Student: A histidine in one of the target's loops catches my eye, because several antibody residues gather around it. The target is a DUF3892 domain-containing protein from Nannocystis, possibly just one domain of it.

Target sequence: MIEKLPPGTFDRMSLYYITHATTESGAVTKLKASQDVRTALGQVMTKADMIRLLEHGHHGAETWHAGKSAPVRVIDGRYLRSDANDTRADNLGDLPPV

Starting antibody Fv: VH: EVQLQQSGPELVQPGASVKISCKTSGYTFTDRAIHWVKQSHGKSLEWIGGISPYFDTISYKQSFKDKATLTVDKSSSTAYMELNSLTSEDSAVYYCATGRLNYWGQGTLVTVSA VL: DILLTQSPAILSVSPGERVSFSCRASQSVRAYLHWFQQRINGSPRLLIEYASFLESGIPSRFSGSGSGTDFTLTINSVESEDIADYYCQQFFGNGYTFGSGTKLEIK

Predicted structure:
Amino acid sequence: MIEKLPPGTFDRMSLYYITHATTESGAVTKLKASQDVRTALGQVMTKADMIRLLEHGHHGAETWHAGKSAPVRVIDGRYLRSDANDTRADNLGDLPPV
Amino acid sequence: EVQLQQSGPELVQPGASVKISCKTSGYTFTDRAIHWVKQSHGKSLEWIGGISPYFDTISYKQSFKDKATLTVDKSSSTAYMELNSLTSEDSAVYYCATGRLNYWGQGTLVTVSA
Amino acid sequence: DILLTQSPAILSVSPGERVSFSCRASQSVRAYLHWFQQRINGSPRLLIEYASFLESGIPSRFSGSGSGTDFTLTINSVESEDIADYYCQQFFGNGYTFGSGTKLEIK
């Protein structure tokens, strides 16, 4: 179930911390992301939703696990990765499932 | 293959307006924002603004808010930038680009002559 | 606005030399910095995204490093095709801004 996506704008950076990811058949199917890792409140969204945020506005994303973060980038408009590898597959590291 | 094809060069008089087109292909038009960038001769690049055809939002760098107007036509997968009240300071190459500036058009030269 | 200052304005090197381009931000942009190449009469070309991630199709002699305010683009062994202007660009603050640019010349 996906909560309302914020409107994309170029006026203000919106940084999301991805704290959870569910993988099915080797692909990320849903994520939990929050603008503040100190709260229990996060948005569950699809991979496609996150890619749309990253491609449309002043949005950034980072993985967040055990106090460490890494930037997340979009590969070929279809995959999310937090490592330096350009493989056409998702990799968000060792995040717990949603 | 993502491609952005811009309209051809413009030679215009001071005080006139010009509308530059940026036709996209190779992706679903609403999946990525379109940005516009100015480059005066021999100078650096300057972001003008961006438009999201998915969120229907527009943002301008403050110095361009009264100069540029960004629009899209979703049915033709085309973005437009109109520059008004042209002066010699507006003479430049103008680029469109997608996403996080990862695909660029070929540029449109605008020359404002006396 | 976040200002990006690139130095030097011109680098002149011989083929095969290692060259580094400097970009300094007026405030932290974390890792949200891209590097672009622009050959004469060409459009800008994305080389490095997120400070250090090499774009697909870009030769491995290019690399990027840095975070926060100080960033470096490096070409390990310059080739004649690398003659171009190089720009850094931030996308962390309000709006995007580009650096002043560094022209690479080959002796």

How is that histidine held?

Tutor: Numbering each chain sequentially, with no antibody scheme, it is target H56. It hydrogen bonds with heavy-chain S52 and the backbones of T30 and D31, while A33 and F55 rest against it. The heavy chain also covers target F10, and the light chain reaches target E62, P71 and R73. All structures and effects here are predictions, with no binding measurements behind them.

Student: Each trial builds on the best design so far, the template. What comes of light-chain L to A at position 54?

Tutor: The swap is predicted to be tolerated, ranking about level, so the template stays. This CDR-L2 leucine only grazes target D86, as does alanine. Its side chain seems to contribute little.

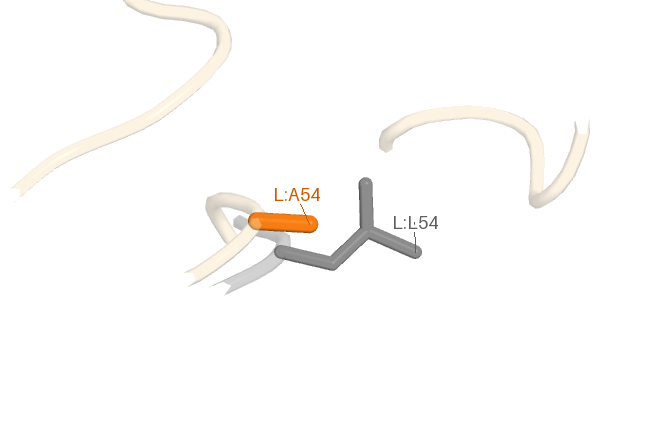
Light-chain L to A at position 54, with no target residue near enough to draw; close-ups show old side chains in gray, new ones in orange and target residues in blue. In every panel, a dashed line is a polar contact in that particular model; the text counts only contacts that most of the models share.

Student: And heavy-chain S to N at position 59, with light-chain F to W at position 92?

Tutor: That pair ranks lower and is dropped. Heavy-chain S59 lies against target F10, and light-chain F92 just brushes target M13. Both replacements are larger, so crowding is possible, but the variant has no reliable placement on the target, and neither swap can be singled out.

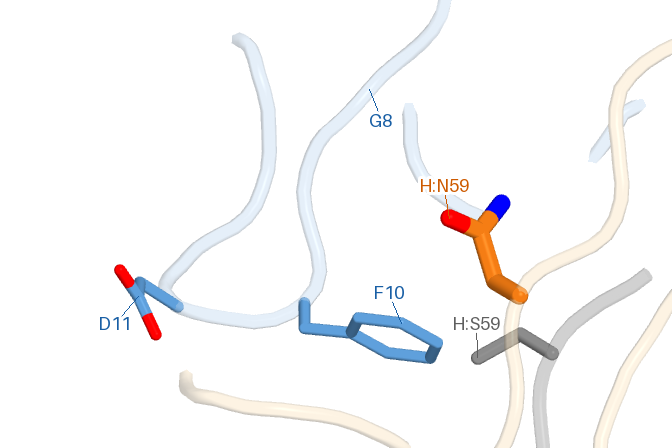
Heavy-chain S to N at position 59, near target G8, F10 and D11.

Student: What about heavy-chain S to R at position 52, plus light-chain E to Q at position 49?

Tutor: Together they are predicted to diminish binding, and the template stands. The serine hydrogen bonds to target H56, and the framework glutamate forms a salt bridge with target R73. The new arrangement is uncertain. Arginine may be too long for the serine's place, and glutamine lacks the charge for a salt bridge, so either could be responsible.

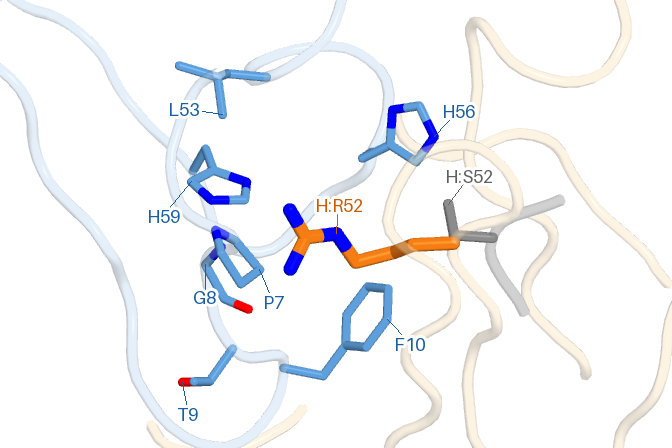
Heavy-chain S to R at position 52, with target residues including P7, F10 and H56.

Student: Suppose the swap is heavy-chain G to F at position 50?

Tutor: Predicted binding is essentially unchanged, and we keep the glycine. It hardly meets target F10, whereas the new ring lies against target H58. However, heavy-chain A33 and H35 lose their packing on F10, and F55 loses target P7. The gains and losses may simply cancel.

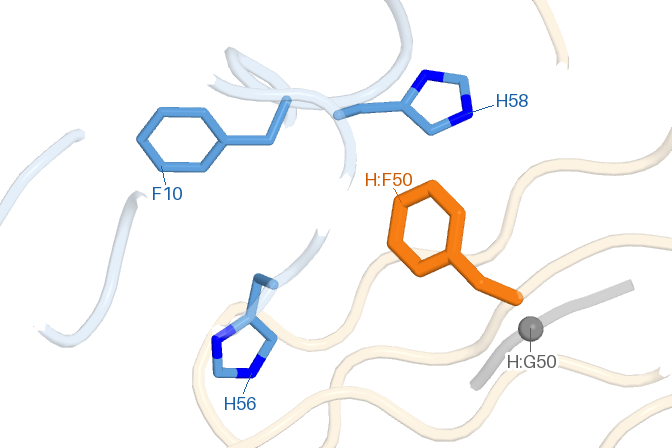
Heavy-chain G to F at position 50, among target F10, H56 and H58.

Student: How does heavy-chain F to L at position 55 fare?

Tutor: It is predicted to bind worse, so phenylalanine stays. This CDR-H2 ring rests on target P7 and H56. The leucine variant yields no dependable model of the complex, but I infer that being hydrophobic is not enough here, since proline and histidine both pack well against a flat aromatic face.

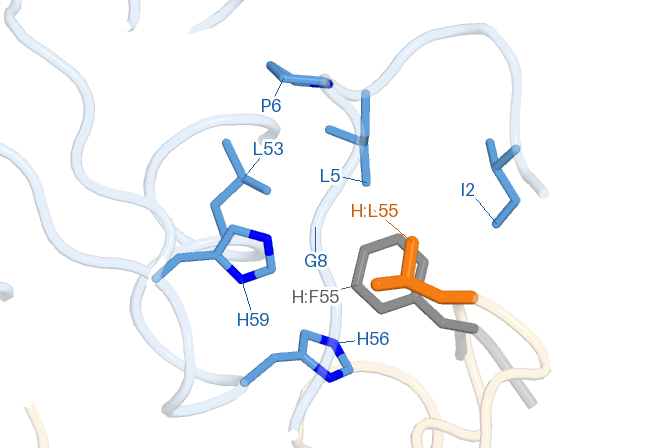
Heavy-chain F to L at position 55, with target residues including L5, P6 and H56.

Student: Next is light-chain F to W at position 53.

Tutor: This is predicted to boost binding, and it becomes the template. Phenylalanine in this CDR-L2 position covers target R73 and A84. Tryptophan keeps those and extends to P71, S82 and D83, so its broader ring probably helps by spanning the strand and the neighboring loop. Hydrogen bonds shift too: the light-chain L54 backbone gains one to target R73, while light-chain R30 loses one to target Y17.

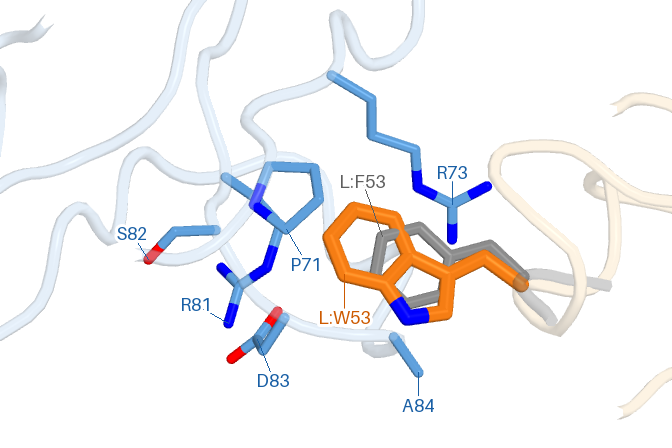
Light-chain F to W at position 53, beside target P71, R73 and R81 through A84.

Student: Then two light-chain swaps, Y to R at position 32 and Y to N at position 96?

Tutor: They rank far lower and are discarded. Y32 lies against target M13 and E62 and hydrogen bonds to the latter, while Y96 leans on target H58. Arginine might seem a good partner for a glutamate, but the pair removes aromatic packing at both places. That may be the cost, though no trustworthy complex emerges and the effects cannot be separated.

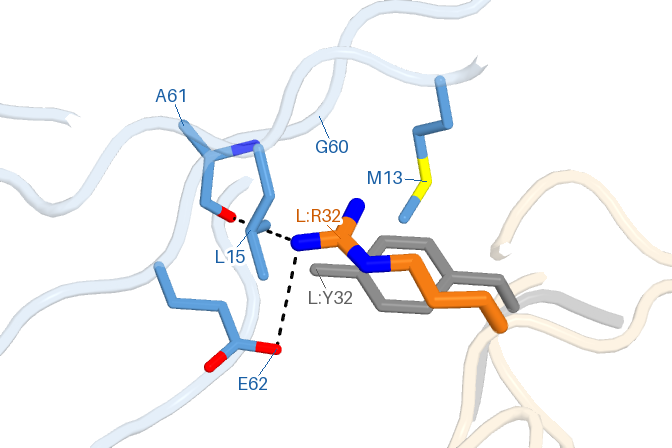
Light-chain Y to R at position 32, with target residues including M13, L15 and E62.

Student: What does light-chain W to T at position 53 do?

Tutor: It is predicted to be severely damaging, so tryptophan remains. The model cannot settle where this variant sits. A short, polar threonine presumably cannot cover the surface from target P71 and R73 across to A84.

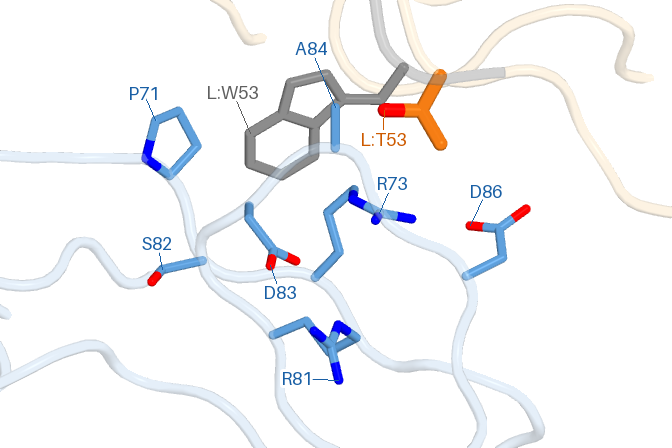
Light-chain W to T at position 53, facing target P71, R73 and the stretch around A84.

Student: And light-chain W to V at position 53, combined with heavy-chain G to Y at position 99?

Tutor: That design is predicted to bind much more weakly, leaving the template as it is. Its geometry is unresolved. Valine is about the size of threonine, so it probably leaves the same patch bare. But the CDR-H3 glycine sits at the edge of target E55, H56 and G57, where tyrosine could also cause crowding.

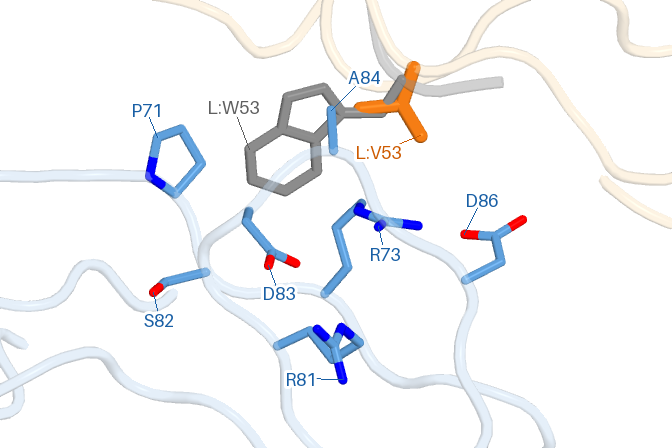
Light-chain W to V at position 53, with target residues including P71, R73 and A84.

Student: Now heavy-chain R to W at position 100?

Tutor: It ranks much lower, and we do not keep it. This CDR-H3 arginine lies along L54 and E55 of the target's helix and forms a salt bridge with E55. Tryptophan gives no credible bound arrangement. A rigid, neutral ring may be ill suited to a place occupied by a flexible, positive side chain.

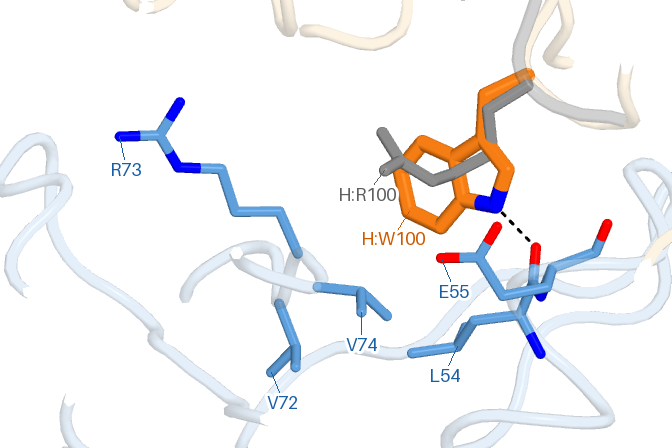
Heavy-chain R to W at position 100, near target L54, E55 and V72 through V74.

Student: What happens with light-chain F to W at position 91?

Tutor: The swap is predicted to be advantageous, giving a new template. The CDR-L3 phenylalanine only skims target M13 and H58. Tryptophan packs against both and also reaches F10 and G57. Filling that space appears to outweigh a lost hydrogen bond between heavy-chain T57 and the backbone of target G8.

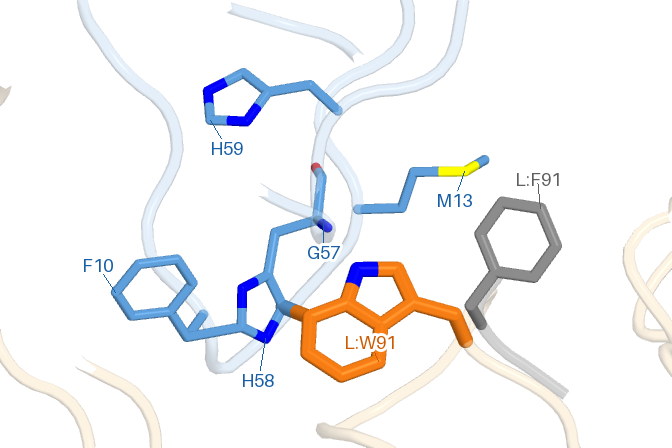
Light-chain F to W at position 91, among target F10, M13 and G57 through H59.

Student: How about heavy-chain R to K at position 100, with light-chain Y to F at position 50?

Tutor: The pair is predicted to bind more tightly, and both swaps join the template. Lysine gives up arginine's salt bridge with target E55 and instead hydrogen bonds to the backbone of target L54 and H59. At light-chain position 50, the ring keeps target P71 but loses R73. Heavy-chain R32 also trades its salt bridge with target E55 for a backbone hydrogen bond to H56.

Lysine's compact charged tip may suit the backbone carbonyls there, which would also fit the poor result with tryptophan. Still, neither swap is tried alone, so the credit belongs to the pair.

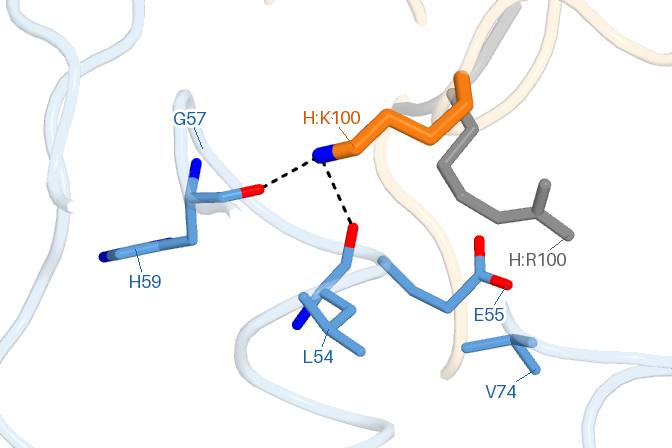
Heavy-chain R to K at position 100, with target residues including L54, E55 and H59.

Student: And heavy-chain Y to W at position 54, alongside light-chain E to A at position 55?

Tutor: This ranks higher and is carried forward as the template. Tryptophan rests on target R52 and H56, just as tyrosine does. Alanine loses the glutamate's salt bridge to target R73, while the light-chain L54 backbone regains its hydrogen bond to that arginine. A broader ring or a better seated R73 could help, but the contacts do not settle which.

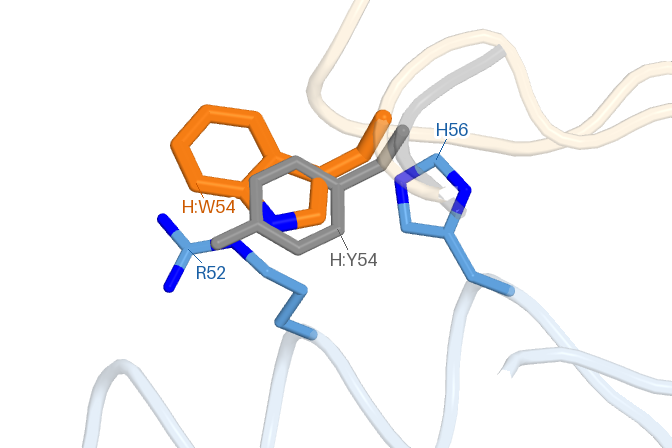
Heavy-chain Y to W at position 54, against target R52 and H56.

Student: What of heavy-chain P to L at position 53?

Tutor: It is predicted to bind more weakly, so proline is retained. The proline packs against target H56, whereas leucine makes a backbone hydrogen bond to it. Nearby, heavy-chain F55 picks up target L53 but loses L5 and R52. Proline's rigidity may hold CDR-H2 in a useful shape.

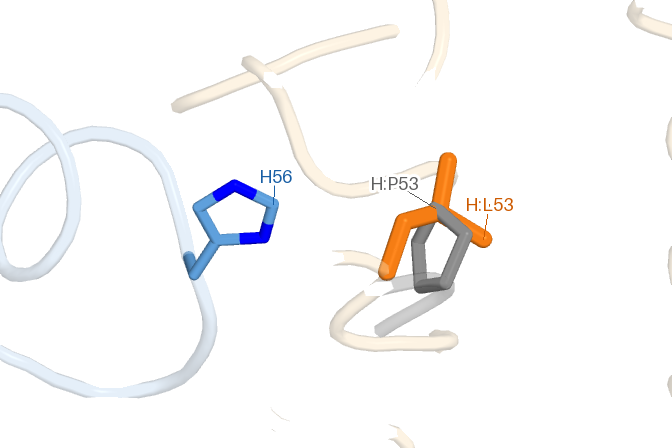
Heavy-chain P to L at position 53, next to target H56.

Student: Then two heavy-chain swaps, P to V at position 53 and G to N at position 99?

Tutor: They are predicted to diminish binding, and the template holds. Valine makes only glancing contact with target H56. Asparagine, replacing a glycine that scarcely reaches target E55, packs on that residue and hydrogen bonds to the backbone of target L54 and G57. Those additions do not rescue the design. Losing proline may again be the cost, but asparagine could share the blame.

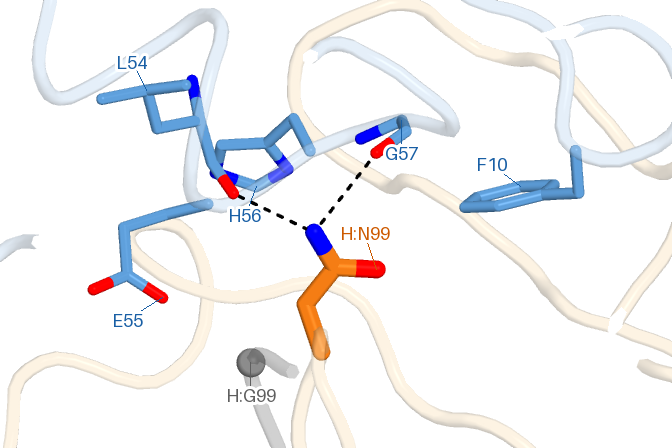
Heavy-chain G to N at position 99, near target F10 and L54 through G57.

Student: Which design is best overall?

Tutor: The current template, which ranks far higher than the start and has a confidently predicted interface. It carries heavy-chain W54 and K100, and light-chain F50, W53, W91 and A55.

Final sequences: VH: EVQLQQSGPELVQPGASVKISCKTSGYTFTDRAIHWVKQSHGKSLEWIGGISPWFDTISYKQSFKDKATLTVDKSSSTAYMELNSLTSEDSAVYYCATGKLNYWGQGTLVTVSA VL: DILLTQSPAILSVSPGERVSFSCRASQSVRAYLHWFQQRINGSPRLLIEFASWLASGIPSRFSGSGSGTDFTLTINSVESEDIADYYCQQWFGNGYTFGSGTKLEIK

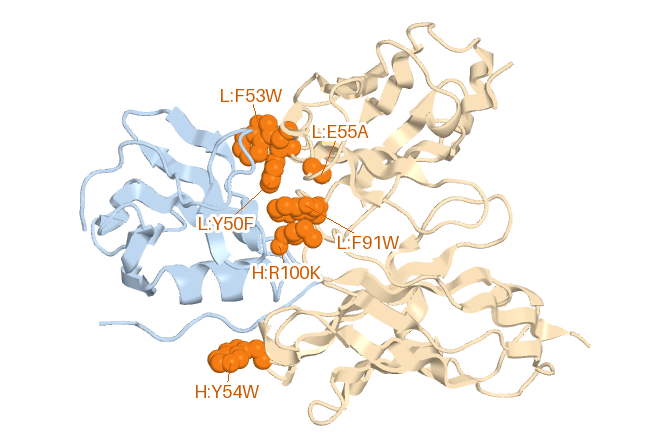
The whole final complex, with the target in pale blue, the binder in pale orange and side chains that differ from the start as orange spheres.

Student: So what does this target want from a binder?

Tutor: The predictions favor broad aromatic rings at light-chain positions 53 and 91, with one tryptophan spanning target P71, R73 and S82 to A84, and another against M13 and H58. Around target H56, they favor heavy-chain P53 and F55, in a setting where S52 supplies a hydrogen bond and A33, H35 and W47 cover target F10.

Heavy-chain K100, donating hydrogen bonds to the target's backbone, and W54, lying on target R52, belong to favored pairs, so their individual value is less certain. Light-chain Y32, E49 and Y96 seem worth keeping for target E62, R73 and H58 respectively, though they too are only changed in pairs.

The predictions argue against small side chains at light-chain position 53 and, in the heavy chain, against leucine at 55, tryptophan at 100 or giving up the proline at 53. They do not reward every added contact or require every salt bridge, so weigh each swap by what its neighbors gain and lose as well.